# Fitting an antibody to a helix and its neighbouring strands

A lone cysteine sits on the first helix of our target, a nucleotidyltransferase domain-containing protein from an Acidobacteriota bacterium. Around it lie charged and polar side chains, a lysine-rich N-terminus and a patch of β-strand. The binder is an antibody Fv.

Target: MKKNAKEIQSLCRQIVENFNPQKIILFGSHAYGKPNEDSDVDLLVIMPFEGDNAYKGVEILLSLKTKIPLDLLVRTSEQVGARIEMEDFFMREIMEQGKVLYESDNARMG

Starting design: VH: QVQLQHSGGGLEQPGGSLRISCAASGFTFSLYGISWVRQAPGKGLQWVSTIWLSGSDTHYADSVRGRFTVSRDTSKNMVYLQMNSLRVEDTALYYCVKDDEYDDFWGQGTLVTVSS VL: DIQMTQSPATLSVSPGETVTLSCRASQSGVSYLAWYRHKAGQAPMILVSGYDRRASGAPARFSGSGYGTEFTLTITSLQSEDFAVYYCLQQYGDTVTFGQGTKVEVK

Predicted structure:
Amino acid sequence: MKKNAKEIQSLCRQIVENFNPQKIILFGSHAYGKPNEDSDVDLLVIMPFEGDNAYKGVEILLSLKTKIPLDLLVRTSEQVGARIEMEDFFMREIMEQGKVLYESDNARMG
Amino acid sequence: QVQLQHSGGGLEQPGGSLRISCAASGFTFSLYGISWVRQAPGKGLQWVSTIWLSGSDTHYADSVRGRFTVSRDTSKNMVYLQMNSLRVEDTALYYCVKDDEYDDFWGQGTLVTVSS
Amino acid sequence: DIQMTQSPATLSVSPGETVTLSCRASQSGVSYLAWYRHKAGQAPMILVSGYDRRASGAPARFSGSGYGTEFTLTITSLQSEDFAVYYCLQQYGDTVTFGQGTKVEVK
Repeated sequence: MKKNAKEIQSLCRQIVENFNPQKIILFGSHAYGKPNEDSDVDLLVIMPFEGDNAYKGVEILLSLKTKIPLDLLVRTSEQVGARIEMEDFFMREIMEQGKVLYESDNARMG
Repeated sequence: QVQLQHSGGGLEQPGGSLRISCAASGFTFSLYGISWVRQAPGKGLQWVSTIWLSGSDTHYADSVRGRFTVSRDTSKNMVYLQMNSLRVEDTALYYCVKDDEYDDFWGQGTLVTVSS
Repeated sequence: DIQMTQSPATLSVSPGETVTLSCRASQSGVSYLAWYRHKAGQAPMILVSGYDRRASGAPARFSGSGYGTEFTLTITSLQSEDFAVYYCLQQYGDTVTFGQGTKVEVK
């Protein structure tokens, strides 16, 4: 099923309400590719947190009311910065070509 | 309770400019997209523009792209539609709309009249 | 862009009747579909979203249906407030389009 802007923004809203992230970025086929019925919506959530990335990702996924296939990455701003300094092509593509869906006012200042 | 209070409508000449605005209350403004929809006299509803949670994520109908600019100020709970190079066919009642996948909410509209 | 054609253009009916309104897309690819009631002098009111989900403020007599390019709104047991103009709205990617409207008037 092809996802529309309203569905993607609804996911974004749910994440913001429950986790207060610094930034949410849409990447992959829904941002710069040609999505099909089976394409996941790919989101990077940038926020402060402690512990394992995968556990935080599962915590966020379990909180969402959605039928959309979703691939969710959760990173701290420090983790993103470190990957950019290492010239990680995957993270660089997301930050350069991804579509910013949400950015907090605090993220702009910090 | 959700409110969308319009302002800024009025009369302009073709080629002129006008800014209309919408003040939001009763919901967390920063979490919702806002759309502008208009209705010309005797015509149906026409989508004009949408601004999403990211204030840079903006979209326009072909008929207004390049002439109209939508923006938002989350500190003031305001959405603006800057209308430049106005044409007679832009005459309409302009609604701002709280975008929600399931349950949107519409303001009462503000009238923009473009005539010489 | 996808154009939405509504039919009939006008419908003359009596209170208590059941009616079905149609909306046809000019091509496939509609990814969101909603129905609105617009009474003169008032802002439009959403009735159905996501093809068949009744909006929280909409009376139970409204139901939506459809797939592909053909969509319908059914109103059972028409009430006095239902004599109004009805619009379908579609979204494809970032572009939104309304149908031209169906006027439902008292016979």

All structures and binding outcomes here are computed, not measured. Numbering runs sequentially along each chain rather than following an antibody scheme.

At the start, heavy-chain Trp52 lies against the target's Ala5, Lys6 and Gln9, while heavy-chain Leu31 and Tyr32 cover its Arg13. A script chooses substitutions in pairs, and each variant is built on and compared with the best design so far.

## The helix and strand patch

Q: Heavy-chain Leu53 in CDR-H2 grazes the target's Gln9, Cys12 and Leu101, and light-chain Asp94 brushes its Ala5 and Lys99. Is binding diminished by heavy-chain Leu53Phe + light-chain Asp94Gly?

A: Yes, predicted binding is greatly diminished. The variant has no reliable pose to inspect. Phenylalanine may fit poorly between helix and strand, or glycine may loosen CDR-L3.

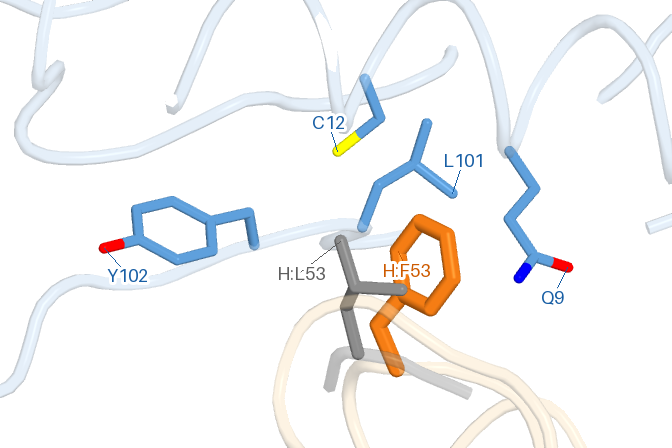
Heavy-chain Leu53Phe near the target's Gln9, Cys12 and Leu101, with the old side chain gray, the new one orange and target residues blue. Dashes in these pictures mark polar contacts in a single prediction; the text goes by what most predictions agree on, which may be fewer bonds.

Q: Heavy-chain Tyr32 rests on the target's Arg13, and heavy-chain Asp99 forms a salt bridge with its Lys6. Would heavy-chain Tyr32Gln + Asp99Gln hurt how the binder sticks?

A: Yes, it is predicted to hurt badly, and the model cannot place the variant with confidence. Aromatic rings make good partners for arginine, so losing this one may matter, though the acid disappears at the same time.

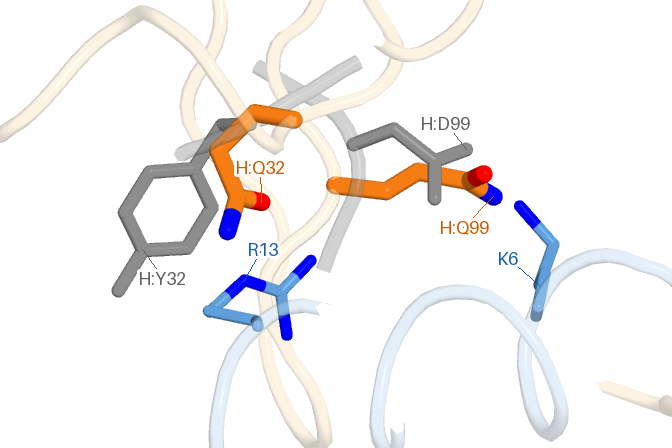
Heavy-chain Tyr32Gln + Asp99Gln laid onto the earlier pose, with the target's Lys6 and Arg13.

Q: Heavy-chain Ser56 has no lasting target contact, and light-chain Gly93 only skims the target's Ala5. How does heavy-chain Ser56Tyr + light-chain Gly93Tyr bind compared with the best design so far?

A: It is predicted to bind more tightly, and both substitutions carry forward. Heavy-chain Tyr56 covers the target's Leu26, Lys99 and Leu101, while light-chain Tyr93 reaches its Met1 and Lys3. Both rings probably bury surface that the small residues left open.

The pose also shifts. Heavy-chain Gly33 gains a backbone hydrogen bond to the target's Gln9, and heavy-chain Leu53 settles against its Gln9 and Cys12. Heavy-chain Leu31 gives up a hydrogen bond to the target's Arg13, heavy-chain Asp57 loses a salt bridge to its Lys99, and heavy-chain Glu101 escapes the like charge of its Glu7.

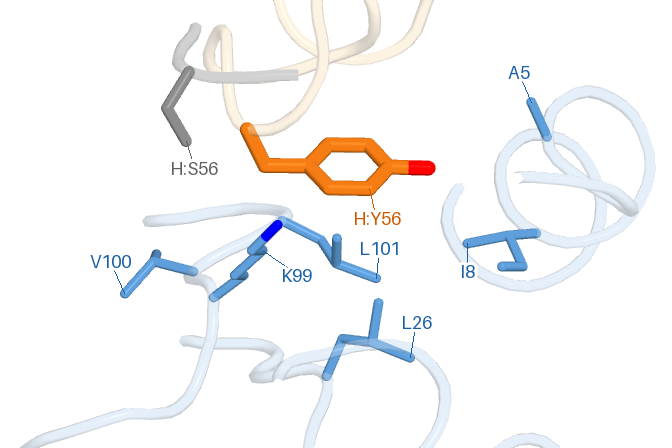
Heavy-chain Ser56Tyr with the target's Leu26, Lys99 and Leu101, the old binder laid onto the new pose.

## The charged helix face and N-terminus

Q: Heavy-chain Trp52 spans the target's Ala5, Lys6 and Gln9. Heavy-chain Glu101 touches the target's Lys6, hydrogen-bonds to its Ser10 and pairs with its Arg13. How would heavy-chain Trp52Tyr + Glu101Lys change the interaction?

A: It would weaken it sharply, by this prediction, and no convincing pose emerges. Lysine would bring positive charge to an already positive patch, and tyrosine offers less ring surface than tryptophan. Either could be responsible.

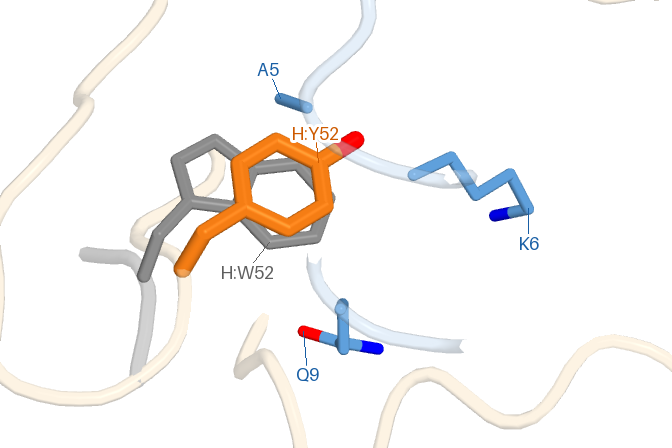
Heavy-chain Trp52Tyr beside the target's Ala5, Lys6 and Gln9.

Q: Heavy-chain His59 just reaches the target's Lys2, and light-chain Tyr32 lies along its Lys6. Is heavy-chain His59Leu + light-chain Tyr32Leu a help, a hindrance or neither?

A: A predicted hindrance. Heavy-chain Leu59 makes no consistent contact, while light-chain Leu32 still meets the target's Lys6. An aromatic face may suit that lysine better, although the lost histidine could also contribute.

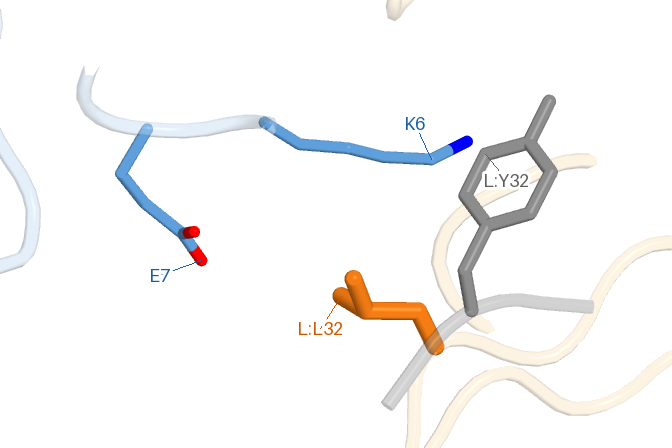
Light-chain Tyr32Leu near the target's Lys6 and Glu7.

Q: Heavy-chain Asp57 now forms a salt bridge with the target's Lys2, and light-chain Tyr93 leans on its Met1 and Lys3. Does binding survive heavy-chain Asp57Tyr + light-chain Tyr93Lys intact?

A: No, it weakens greatly in the model. Heavy-chain Tyr57 contacts the target's Met1, Lys2 and Ala5 and hydrogen-bonds to the Lys2 backbone, but light-chain Lys93 finds no stable partner. Hydrogen bonds to the target's Gln9 rearrange, and heavy-chain Ser54 loses its bond to the target's Val100 backbone. Removing an acid and adding a base probably suits this lysine-rich end poorly.

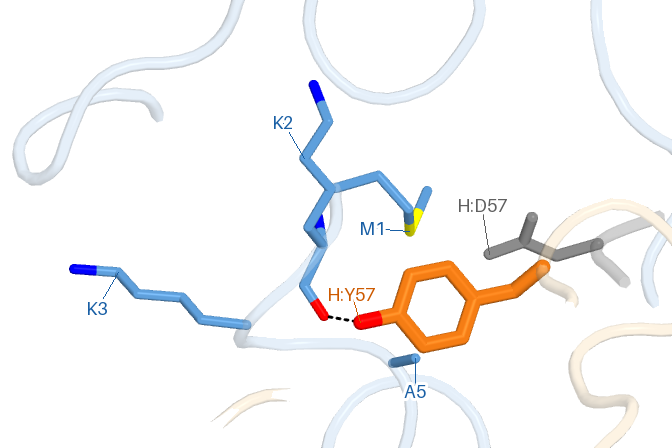
Heavy-chain Asp57Tyr with the target's Met1, Lys2, Lys3 and Ala5.

Q: Heavy-chain Glu101 engages the target's Lys6, Ser10 and Arg13, and light-chain Tyr93 its Met1 and Lys3. Is binding diminished by heavy-chain Glu101Gln + light-chain Tyr93Gln?

A: Yes, predicted binding is diminished. Heavy-chain Gln101 only grazes the target's Ser10, and light-chain Gln93 its Lys2. Losing both the salt bridge and the ring's packing seems to outweigh a new contact between heavy-chain Leu31 and the target's Cys12.

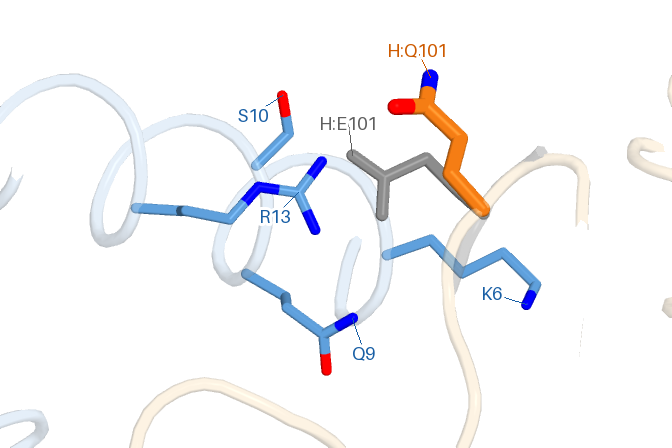
Heavy-chain Glu101Gln near the target's Lys6, Ser10 and Arg13.

## The strand edge and CDR-H2

Q: Heavy-chain Ser54 hydrogen-bonds to the target's Val100 backbone and touches its Leu101, while light-chain Val30 has no regular contact. Would heavy-chain Ser54Thr + light-chain Val30Glu hurt binding?

A: No, it is expected to help, and both substitutions are kept. Heavy-chain Thr54 preserves the serine's contacts, and its extra methyl may improve packing. Light-chain Glu30 lands near the target's Glu7, a normally unfavorable pairing, so the contacts do not clearly explain the gain.

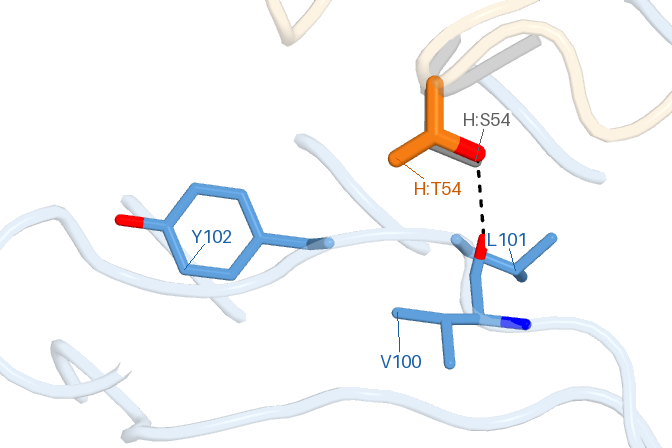
Heavy-chain Ser54Thr beside the target's Val100, Leu101 and Tyr102.

Q: Heavy-chain Leu53 nestles against the target's Gln9, Cys12 and Leu101, and light-chain Tyr32 against its Lys6. How does heavy-chain Leu53Ile + light-chain Tyr32Arg compare with the best design so far?

A: It is predicted to bind far more weakly, with no trustworthy pose. Arginine could repel the target's Lys6. Isoleucine matches leucine in size but branches nearer the backbone, which may spoil the fit.

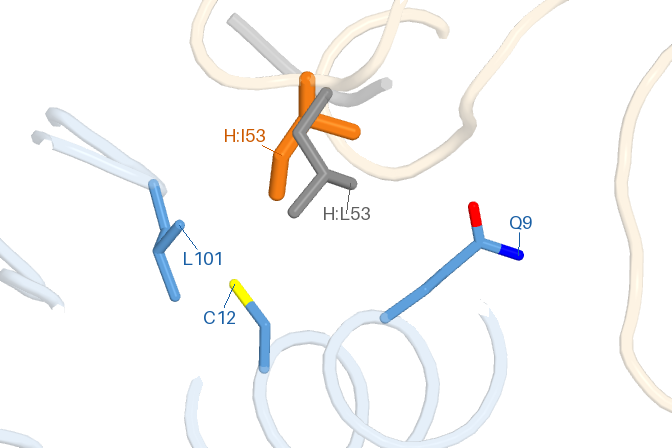
Heavy-chain Leu53Ile laid onto the earlier pose, with the target's Gln9, Cys12 and Leu101.

## Where the loops meet the helix

Q: In CDR-H3, heavy-chain Asp99 pairs with the target's Lys6 and makes a backbone hydrogen bond to its Gln9. Heavy-chain Glu101 at this stage hydrogen-bonds to the target's Ser10. How would heavy-chain Asp99Leu + Glu101Asp change the interaction?

A: It would strengthen it, the model says, and both substitutions carry forward. Heavy-chain Leu99 gives up the salt bridge but keeps the backbone bond. Heavy-chain Asp101 pairs with the target's Arg13, and both it and heavy-chain Asp100 gain backbone hydrogen bonds with the target's Lys6. Light-chain Tyr93 also bonds to the target's Glu37.

The loop may simply sit better against the helix. The acid at heavy-chain 99 looks dispensable here, so its removal alone may not explain the earlier result with glutamine.

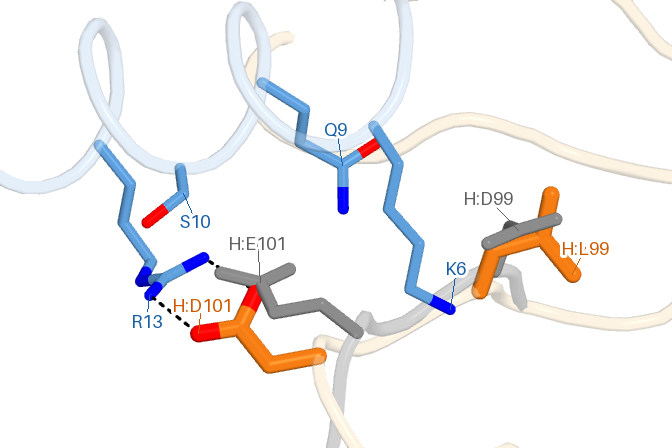
Heavy-chain Asp99Leu + Glu101Asp with the target's Lys6, Gln9, Ser10 and Arg13.

Q: Heavy-chain Gly33 bonds through its backbone to the target's Gln9, and heavy-chain Asp57 now only brushes its Ala5. What is the verdict on heavy-chain Gly33Tyr + Asp57Tyr: help, hindrance or neither?

A: A large predicted hindrance, leaving the pose uncertain. A bulky ring may not fit where glycine approaches the helix so closely. However, heavy-chain Asp57Tyr has now appeared in two much weaker variants and may share the blame.

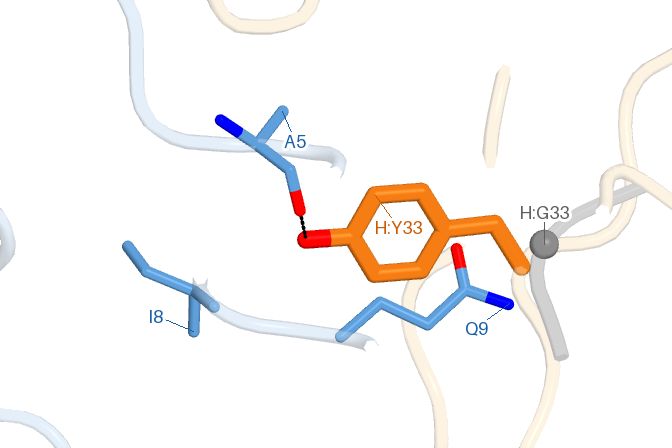
Heavy-chain Gly33Tyr near the target's Ala5, Ile8 and Gln9.

Q: Light-chain Tyr32 touches the target's Lys6, while light-chain Tyr93 lies on its Lys2 and hydrogen-bonds to its Glu37. Does binding survive light-chain Tyr32Phe + Tyr93Trp intact?

A: Yes, predicted binding is about the same, so both tyrosines stay. Light-chain Phe32 keeps the lysine contact, suggesting that the ring matters more than the hydroxyl. Light-chain Trp93 merely skims the target's first three residues and loses the hydrogen bond, with no evident net cost.

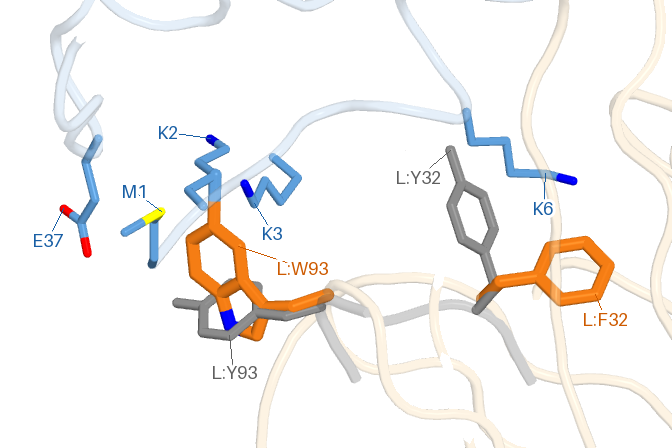
Light-chain Tyr32Phe + Tyr93Trp with the target's Met1, Lys2, Lys3, Lys6 and Glu37.

## Between the helix and the strand

Q: Heavy-chain Leu31 contacts the target's Arg13, Val16 and Tyr102, and heavy-chain Leu53 its Gln9 and Leu101. Is binding diminished by heavy-chain Leu31Val + Leu53Trp?

A: Yes, the predicted loss is large, and no dependable pose is found. Valine may fall short of the nonpolar patch, while tryptophan may crowd the space beside the helix.

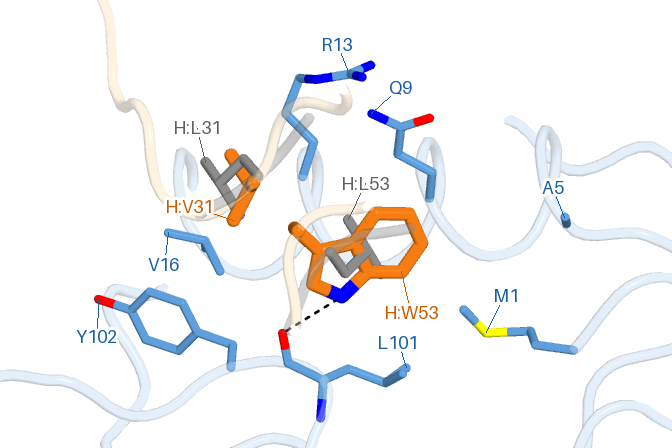
Heavy-chain Leu31Val + Leu53Trp near the target's Gln9, Arg13, Val16, Leu101 and Tyr102.

Q: Heavy-chain Leu53 bridges the target's Gln9 and Leu101, and heavy-chain Asp100 makes a backbone hydrogen bond with its Lys6. Would heavy-chain Leu53Tyr + Asp100Glu hurt binding?

A: Yes, it is predicted to hurt a great deal. Heavy-chain Glu100 keeps its bond, and heavy-chain Tyr53 adds packing on the target's Ala5 and Ile8, plus hydrogen bonds to its Ala5 and Gln9. Yet heavy-chain Gly33 and Leu99 both lose their bonds to that glutamine, and heavy-chain Tyr56 leaves the target's Leu26. The ring may win its contacts by displacing its neighbours.

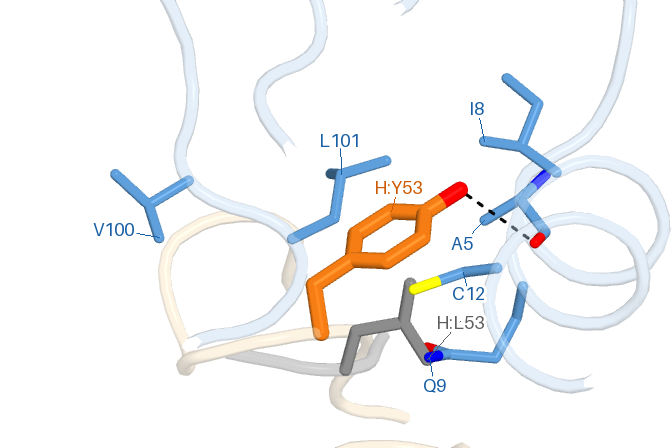
Heavy-chain Leu53Tyr with the target's Ala5, Ile8, Gln9 and Leu101.

Q: Starting from those same contacts with the target's Gln9, Leu101 and Lys6, how does heavy-chain Leu53Ser + Asp100Leu compare with the best design so far?

A: It binds much more weakly in the prediction and cannot be placed reliably. Serine probably leaves a gap where leucine packs, and losing the aspartate removes negative charge near a basic helix face.

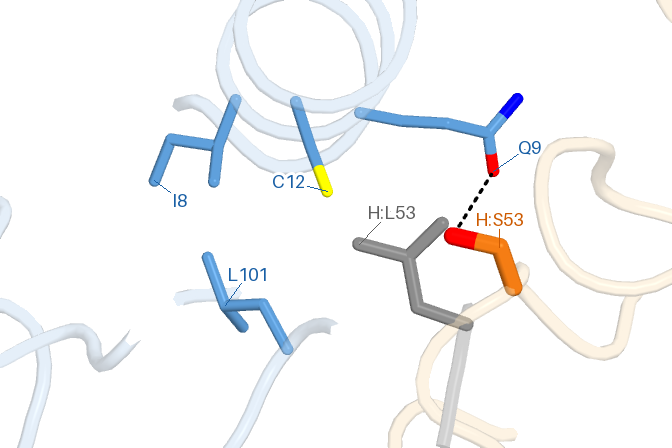
Heavy-chain Leu53Ser near the target's Ile8, Gln9, Cys12 and Leu101.

## The whole interface

The best design overall combines heavy-chain Ser54Thr + Ser56Tyr + Asp99Leu + Glu101Asp with light-chain Val30Glu + Gly93Tyr. It is predicted to bind far better than the start, with a confidently modelled interface.

Final design: VH: QVQLQHSGGGLEQPGGSLRISCAASGFTFSLYGISWVRQAPGKGLQWVSTIWLTGYDTHYADSVRGRFTVSRDTSKNMVYLQMNSLRVEDTALYYCVKLDDYDDFWGQGTLVTVSS VL: DIQMTQSPATLSVSPGETVTLSCRASQSGESYLAWYRHKAGQAPMILVSGYDRRASGAPARFSGSGYGTEFTLTITSLQSEDFAVYYCLQQYYDTVTFGQGTKVEVK

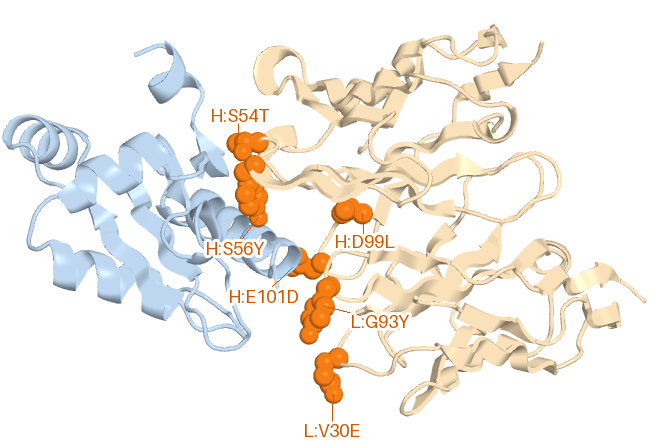
The final complex, with the target pale blue, the binder pale orange and side chains that differ from the start as orange spheres.

What does this target want? Since substitutions come in pairs, preferences at single positions remain inferences.

Along the helix, the predictions favor tryptophan at heavy-chain 52, an aromatic ring at light-chain 32 for the target's Lys6, and leucine and tyrosine at heavy-chain 31 and 32 over its Arg13. They favor an acid at heavy-chain 101, with aspartate in the best design, and backbone hydrogen bonds from heavy-chain Gly33, Leu99 and Asp100.

At the strand patch, they favor tyrosine at heavy-chain 56, a small hydroxyl side chain at heavy-chain 54, and leucine at heavy-chain 53, where every variant with a replacement fares much worse. Near the N-terminus, they favor a large aromatic at light-chain 93.

They argue against adding positive charge opposite the target's lysines and Arg13, putting tyrosine at heavy-chain 33 or 57, and gaining local contacts at the expense of the backbone hydrogen bonds that hold the target's Gln9.